# Fitting an antibody to a Bacteroides pyrophosphokinase

The target was 2-amino-4-hydroxy-6-hydroxymethyldihydropteridine pyrophosphokinase from Bacteroides: MQNNAKEYNTFPKPLSKMKTCIICIGSNHNPSSNITKAVETLSTLFPDILWGETVVTPAEGVSVPVPDYHNRAAVFTTSMGISELKHRFKEIEKACGRGSDSKSTGIVPLDIDLLQYDGEILKPRDMQMGYVRKALEDIILPNQ

The starting binder was an antibody Fv: VH: DVQLQESGPGLVKPSQSLSLTCTVTGYSIKRGAQSNWIRQFPGNELEWMGYINNEGITFYNPSLKSRISITRDTSKNQFFLQLNPVTTEDTATYYCARVSFGDRYFAYWGQGTLVTVSA VL: DIKMTQSPSLMSASPGEKVTMTCSASSSVDDVYWYQQKPRSSPKPWIYLTSNLASGVPARFSGSGSGTSYSLTISSMEAEDAATYYCQQSYLATTTFGAGTKLEIK

Folding the sequences together gives this model.
Amino acid sequence: MQNNAKEYNTFPKPLSKMKTCIICIGSNHNPSSNITKAVETLSTLFPDILWGETVVTPAEGVSVPVPDYHNRAAVFTTSMGISELKHRFKEIEKACGRGSDSKSTGIVPLDIDLLQYDGEILKPRDMQMGYVRKALEDIILPNQ
Amino acid sequence: DVQLQESGPGLVKPSQSLSLTCTVTGYSIKRGAQSNWIRQFPGNELEWMGYINNEGITFYNPSLKSRISITRDTSKNQFFLQLNPVTTEDTATYYCARVSFGDRYFAYWGQGTLVTVSA
Amino acid sequence: DIKMTQSPSLMSASPGEKVTMTCSASSSVDDVYWYQQKPRSSPKPWIYLTSNLASGVPARFSGSGSGTSYSLTISSMEAEDAATYYCQQSYLATTTFGAGTKLEIK
Repeated sequence: MQNNAKEYNTFPKPLSKMKTCIICIGSNHNPSSNITKAVETLSTLFPDILWGETVVTPAEGVSVPVPDYHNRAAVFTTSMGISELKHRFKEIEKACGRGSDSKSTGIVPLDIDLLQYDGEILKPRDMQMGYVRKALEDIILPNQ
Repeated sequence: DVQLQESGPGLVKPSQSLSLTCTVTGYSIKRGAQSNWIRQFPGNELEWMGYINNEGITFYNPSLKSRISITRDTSKNQFFLQLNPVTTEDTATYYCARVSFGDRYFAYWGQGTLVTVSA
Repeated sequence: DIKMTQSPSLMSASPGEKVTMTCSASSSVDDVYWYQQKPRSSPKPWIYLTSNLASGVPARFSGSGSGTSYSLTISSMEAEDAATYYCQQSYLATTTFGAGTKLEIK
């Protein structure tokens, strides 16, 4: 008689529903104030967040001269889906004064980009940028 | 090798401040993990007190919120506990401990330091 | 705040006996973590993510559970297993511990 019952008392244990996320934040307007406010808000929202160092980069893709960006990368976990995350990020951007005219002026008080979600790279070019790679190496130490 | 070591006075009077230092070797608290304080009462009950993250943002047990402060000095790779004011019920062994990114458990603990609060 | 209740608070076992202790959460959690503590020593990570043994933990130990009910099992008691075992959760960004189960050798 064959054993058709492959029911083991080894069902996979419930995995954490937390998804590992990589973001970068940037500002070219009042960055000391706006980056600090964003770091505090995001750290409250994602208590396990780890931040990389500030890196200054030139603005790209704008038709007018604008100030350099102050950027930070970070890693955290969350149970939120991508849509909920992006909604929360837009709220934080608006609280820092981001308006609908940012593309025409090139002035960005705060920009929050989701680069990777649950192992899926959403922004592969951004993930290759030097400051992002350095922040990840500094934060996620493979050998302690 | 990762090591955490607590130091500070072993005796504190009631109504005064308890101040402890955790000295960390083997990793940088600026880059790494959550830096935690945990205490163990004479009856062996464990209580998580709070942590400071790699940016310096703090999270506290609500039961301690009005009395606790966790700070750090990244140039010395140290973080600190202040509990003010204390009573005899704060007598405990105090541990510093590390939670690494992605973990939810204390992989590394210090040796612990006994603090007695008595007149 | 999720309360963790360990049972029993004290137990004894003879060498070779199977030992099971439990940890109950007041509401559902994702995982439970276990620590072994011996006198005059700090707690040691023992089991993480409910069922994974920490480095150096003997294979006679196992962990299981889900939702609100979790357990630690020793398949065959040895003298060095006498210790206090604590469970812990960190599901909602706060950490709470159980009161511990003291395990003695007979």

The site centred on the target's loop from P47 to W51, with a neighbouring helix (V39 to L45) and strand (V75 to T78). VH F101 lay against T20, L50, V75, F76 and T77, while VH K30, VH E55 and VH R104 formed salt bridges with E53, R72 and D48, respectively.

Antibody residues are marked VH or VL and numbered sequentially along each chain; unmarked residues are the target's. None of these binders was made or assayed, so every structure and outcome is a prediction. Each step edited the baseline, the best design up to that point.

## CDR-L3 and the edge of CDR-H1

Step 1 changed S to I at VL position 90, where the serine had no steady target contact. This was predicted to boost binding greatly, and the edit entered the baseline. The isoleucine packed on P47, probably because its branched hydrocarbon could reach and cover the nonpolar proline ring. The pose also shifted: the backbone of VH G102 gained a hydrogen bond to D48, and VH Y51 lost one to the P47 backbone.

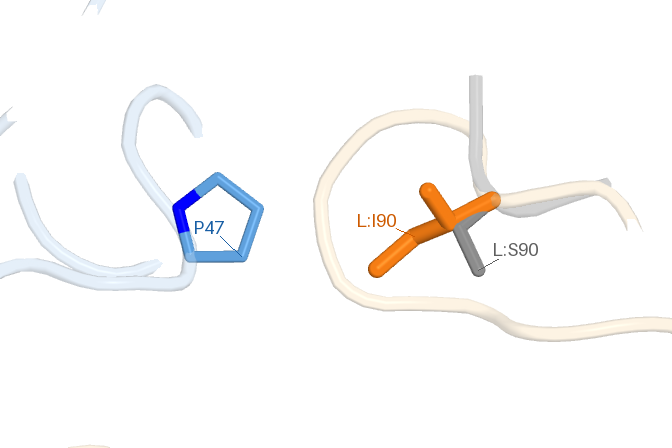
VL S to I at position 90 beside P47, with the old binder overlaid on the new pose (old side chain gray, new one orange, target residues blue). The close-ups each come from a single predicted structure, whose polar contacts are dashed; the text counts only contacts that most of the models share.

Step 2 changed G to Y at VH position 26, another residue without a lasting contact. The modelled interface improved, and the edit was kept. The tyrosine made no steady contact either, but in the shifted pose VH Y27 packed on I140 and VH R31 formed a backbone-to-backbone hydrogen bond with it, while VH I57 left E40. The benefit was presumably indirect, perhaps because replacing a flexible glycine reshaped the loop.

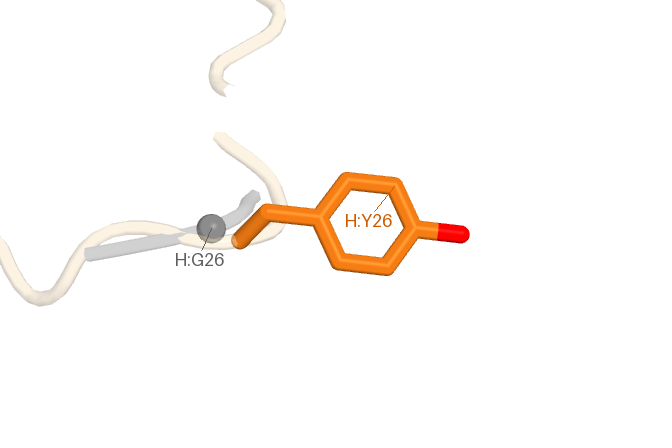
VH G to Y at position 26, with the old binder overlaid on the new pose and no target residue near enough to draw.

## CDR-H2 against the helix

Step 3 changed F to Y at VH position 59, whose ring rested on S43 and T44. The modelled interface deteriorated sharply, and the edit was dropped. The tyrosine only grazed T44. As the pose moved, CDR-H1 picked up contacts with P47, D48 and P142, but lost packing on I140 and D138 and the salt bridge to E53. There may have been no room for a hydroxyl at the ring's tip.

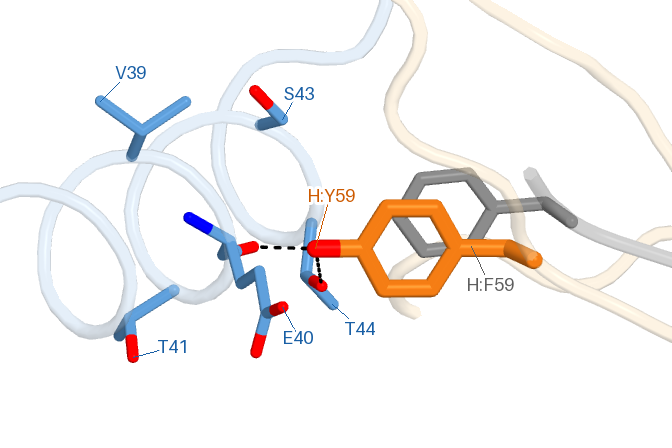
VH F to Y at position 59, with V39, E40, T41, S43 and T44.

## CDR-L1, CDR-L2 and CDR-H3

Step 4 changed D to Y at VL position 31, which by then formed a salt bridge with K17. Predicted binding held level, so the baseline stood. The tyrosine packed on S16 and K17 and hydrogen-bonded to the K17 backbone, while VL D30 took over the salt bridge. That handover may explain why removing the charge cost nothing apparent.

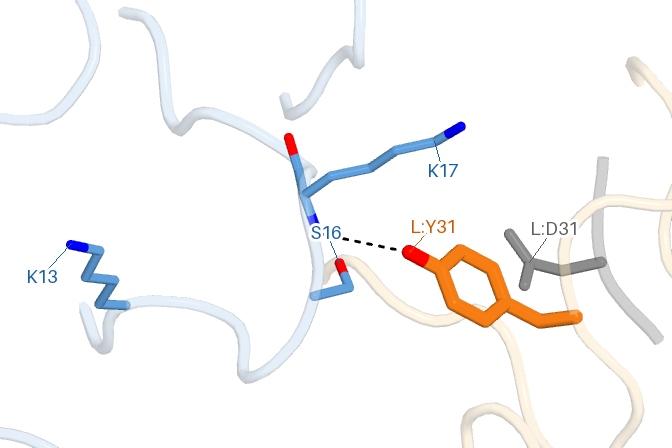
VL D to Y at position 31, with K13, S16 and K17.

Step 5 combined R to N at VH position 104, T to Y at VL position 50 and N to T at VL position 52. The arginine then only brushed P47 and D48, and neither VL residue had a steady contact. The set was predicted to diminish binding severely and was discarded. The asparagine just reached D48, the VL replacements found no partners, and a shift in pose took VH Y27 off I140 and VH F101 off P142. These contacts did not reveal which edit was responsible.

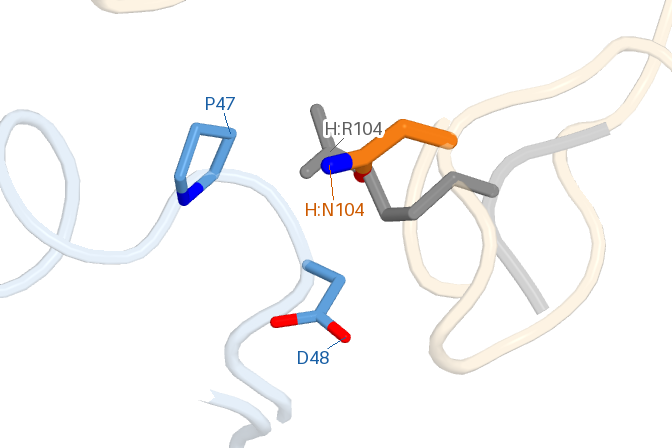
VH R to N at position 104, with P47 and D48.

## The heavy-chain loops around L50 and I140

Step 6 made three VH edits: R to L at position 31, Q to Y at position 34 and N to I at position 54. VH R31 packed on D138 and I140, with its backbone bond to the latter, and VH Q34 lightly touched P47 and D48. VH N54 packed on L50 and hydrogen-bonded to the W51 backbone. The modelled interface deteriorated drastically, and none was kept. No reliable pose emerged. Isoleucine cannot make asparagine's side-chain hydrogen bonds, which is one possible cause, though any of the three edits could have contributed.

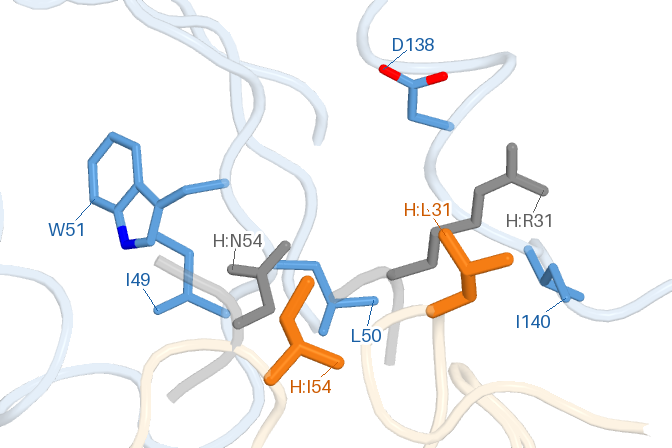
VH R to L at position 31 and N to I at position 54, with I49, L50, W51, D138 and I140.

Step 7 changed only R to K at VH position 31, against D138 and I140. The modelled interface was essentially unchanged in quality, and arginine stayed. Despite a shift in pose, lysine preserved the packing and the backbone bond, suggesting that either long, positively charged side chain would serve.

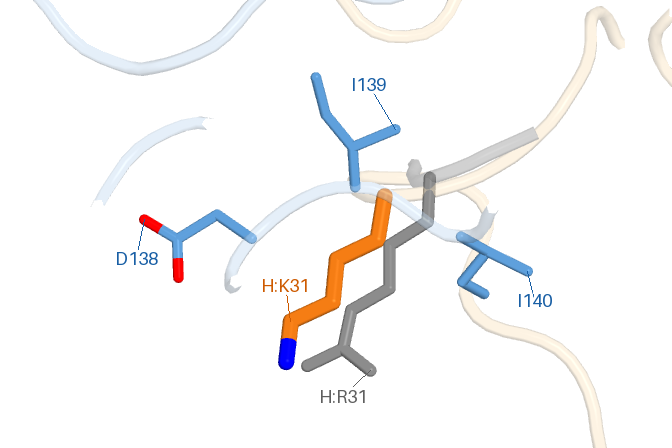
VH R to K at position 31, with D138, I139 and I140.

Step 8 combined G to A at VH position 32, A to P at VH position 33 and D to Y at VL position 31. Both VH residues skimmed L50, the glycine also brushed I140, and the aspartate paired with K17. Together they were predicted to boost binding, and all three joined the baseline.

VH A32 still only skimmed L50, but VH P33 packed on D48 and L50, and VL Y31 now lay on M18 and S79. In the new pose, VH I57 regained E40, VH R104 hydrogen-bonded to T77 and VL L49 packed on M18. CDR-H1 gave up the contacts gained in step 2 and its packing on D138. Alanine and proline may have stiffened that loop. Since the tyrosine alone had been neutral, the gain probably needed at least one VH edit, but the credit could not be divided.

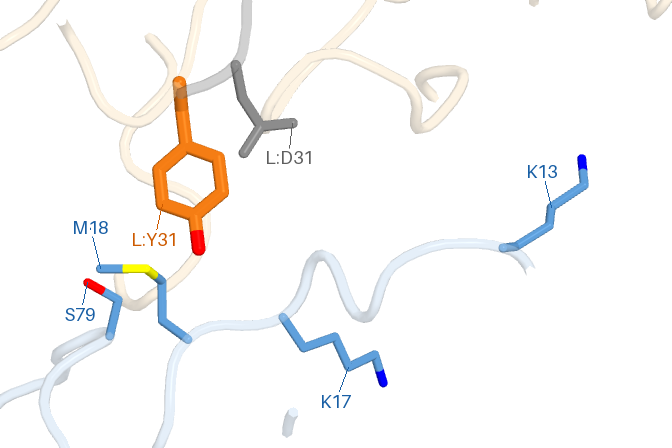
VL D to Y at position 31, with K13, K17, M18 and S79.

## Charged side chains on VH

Step 9 changed R to Y at VH position 31, E to Y at VH position 55 and R to V at VH position 104. VH R31 touched I140, and VH E55 packed on W51 and paired with R72. VH R104 packed on M18 and P47, paired with D48 and hydrogen-bonded to both the backbone and side chain of T77. Predicted binding diminished steeply, so the baseline remained. The variant had no dependable pose. Removing two salt bridges while changing three side-chain shapes was plausibly too disruptive.

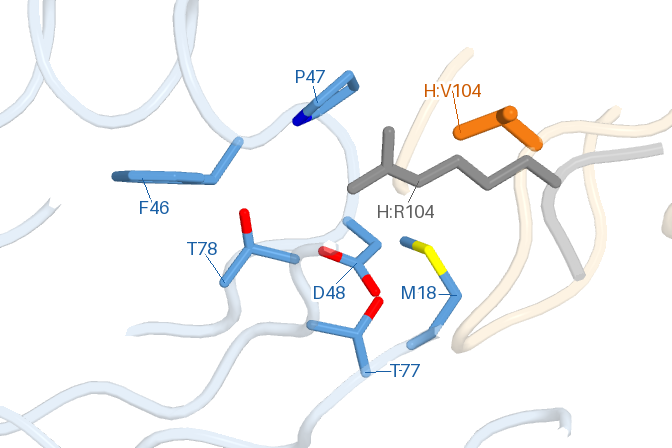
VH R to V at position 104, with M18, F46, P47, D48, T77 and T78.

## CDR-L2 and contacts across the site

Step 10 changed S to P at VL position 51, which had no steady partner. The modelled interface neither improved nor deteriorated appreciably, and serine was retained. Proline also stayed clear of the target, and the loop apparently tolerated its rigidity.

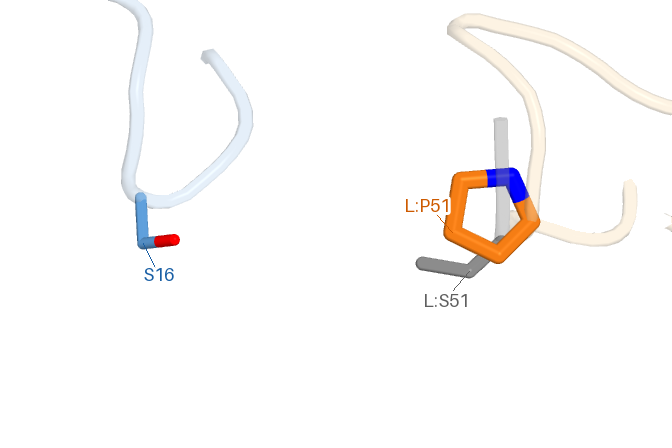
VL S to P at position 51, near S16.

Step 11 changed I to G at VH position 57, L to H at VL position 49 and I to L at VL position 90. The old residues packed on V39 and E40, on M18, and on P47, respectively. This combination was predicted to diminish binding and was set aside. Glycine lost the helix contacts and histidine hardly reached M18, whereas leucine still covered P47. Reduced nonpolar packing was a likely cause, though no edit was tested alone.

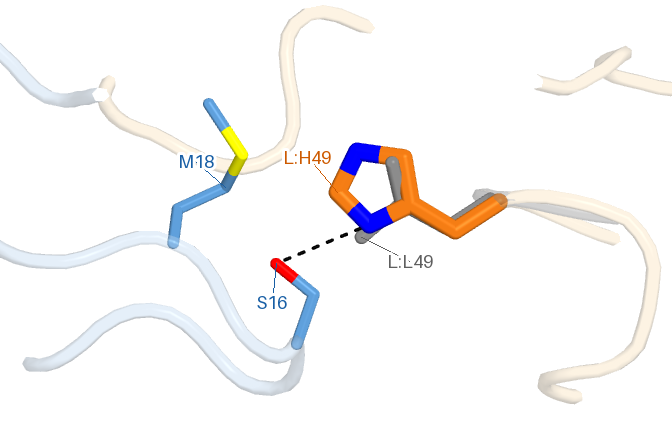
VL L to H at position 49 near S16 and M18, with the old binder overlaid on the new pose.

## Around D48 and S79

Step 12 changed P to R at VH position 33, which sat on D48 and L50. The modelled interface deteriorated badly, and proline stayed. No trustworthy pose was found. Although D48 offered an opposite charge, arginine was probably too large for a spot that had accommodated alanine and proline.

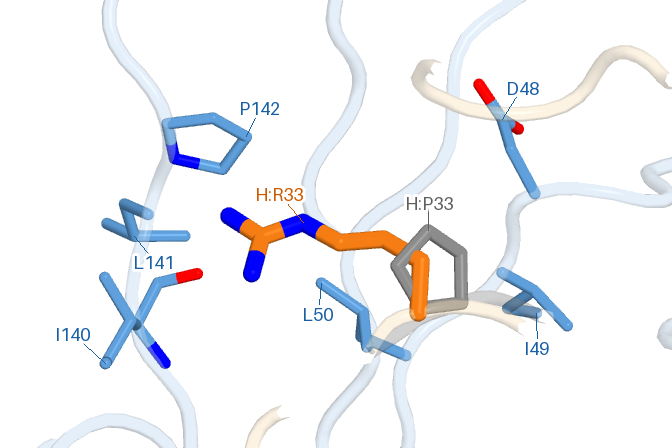
VH P to R at position 33, overlaid on the baseline's pose, with D48, I49, L50, I140, L141 and P142.

Step 13 changed D to E at VL position 30, which made only glancing contact with S79. Predicted binding stayed much the same, and the edit was not adopted. The longer glutamate hydrogen-bonded to S79, but such a bond at an interface's edge may do little more than replace one with water.

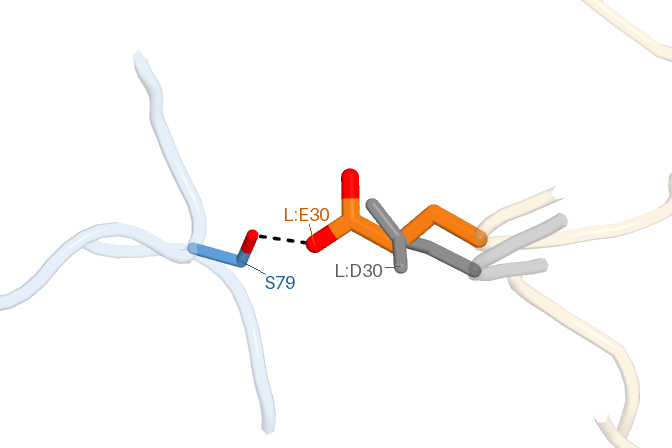
VL D to E at position 30, beside S79.

Step 14 changed R to Y at VH position 104, the residue contacting M18, P47, D48 and T77. The modelled interface was about as good as before, leaving the baseline in place. Tyrosine packed on M18, P47 and D48 and kept a hydrogen bond to the T77 backbone. Its broad ring apparently compensated for losing the salt bridge and the bond to the T77 side chain.

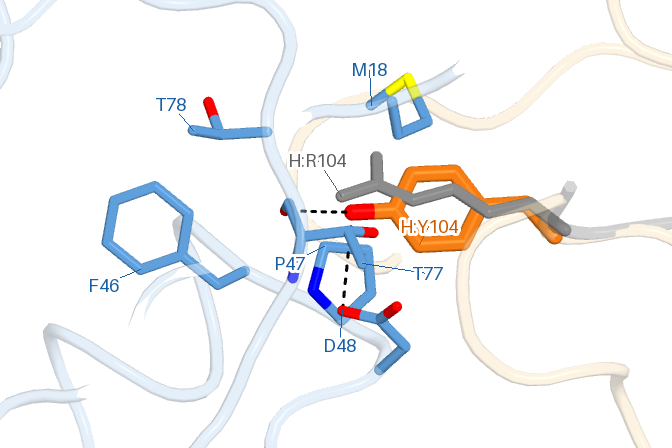
VH R to Y at position 104, with M18, F46, P47, D48, T77 and T78.

## The whole interface

The best design was the baseline from step 8: VH: DVQLQESGPGLVKPSQSLSLTCTVTYYSIKRAPQSNWIRQFPGNELEWMGYINNEGITFYNPSLKSRISITRDTSKNQFFLQLNPVTTEDTATYYCARVSFGDRYFAYWGQGTLVTVSA VL: DIKMTQSPSLMSASPGEKVTMTCSASSSVDYVYWYQQKPRSSPKPWIYLTSNLASGVPARFSGSGSGTSYSLTISSMEAEDAATYYCQQIYLATTTFGAGTKLEIK

It carried VH Y26, VH A32, VH P33, VL Y31 and VL I90. Its interface was modelled with confidence, and its predicted binding was far better than the starting antibody's.

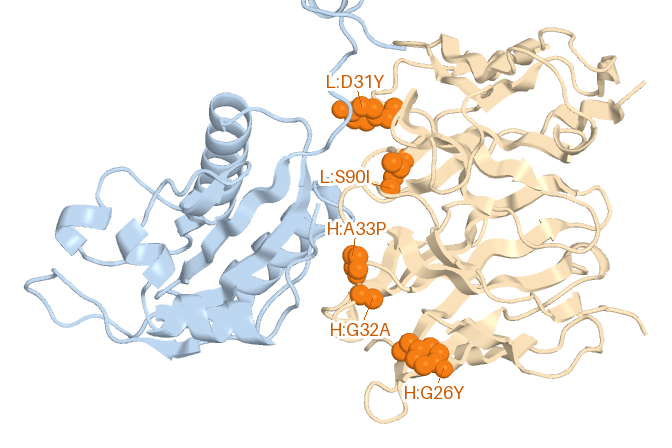
The final complex, with the target pale blue, the binder pale orange and side chains that differ from the start as orange spheres.

The predictions favored close packing around P47, D48 and L50: an aliphatic side chain at VL 90 and a compact one at VH 33, alongside the never-edited VH F101. On the helix, they preferred phenylalanine to tyrosine at VH 59. Tyrosine at VH 26 helped without a steady contact of its own. VH 31 accepted arginine or lysine, and VH 104 accepted arginine or tyrosine, both large and able to hydrogen-bond.

Less certainly, since the evidence came from combined edits, they favored keeping VH N54 and VH E55 as polar partners for the W51 backbone and R72, VH I57 against V39 and E40, and VL L49 with VL Y31 over M18. The clearest things to avoid were a long, charged side chain at VH 33 and an added hydroxyl at VH 59, while single edits at VL 30, 31 and 51 offered little predicted gain.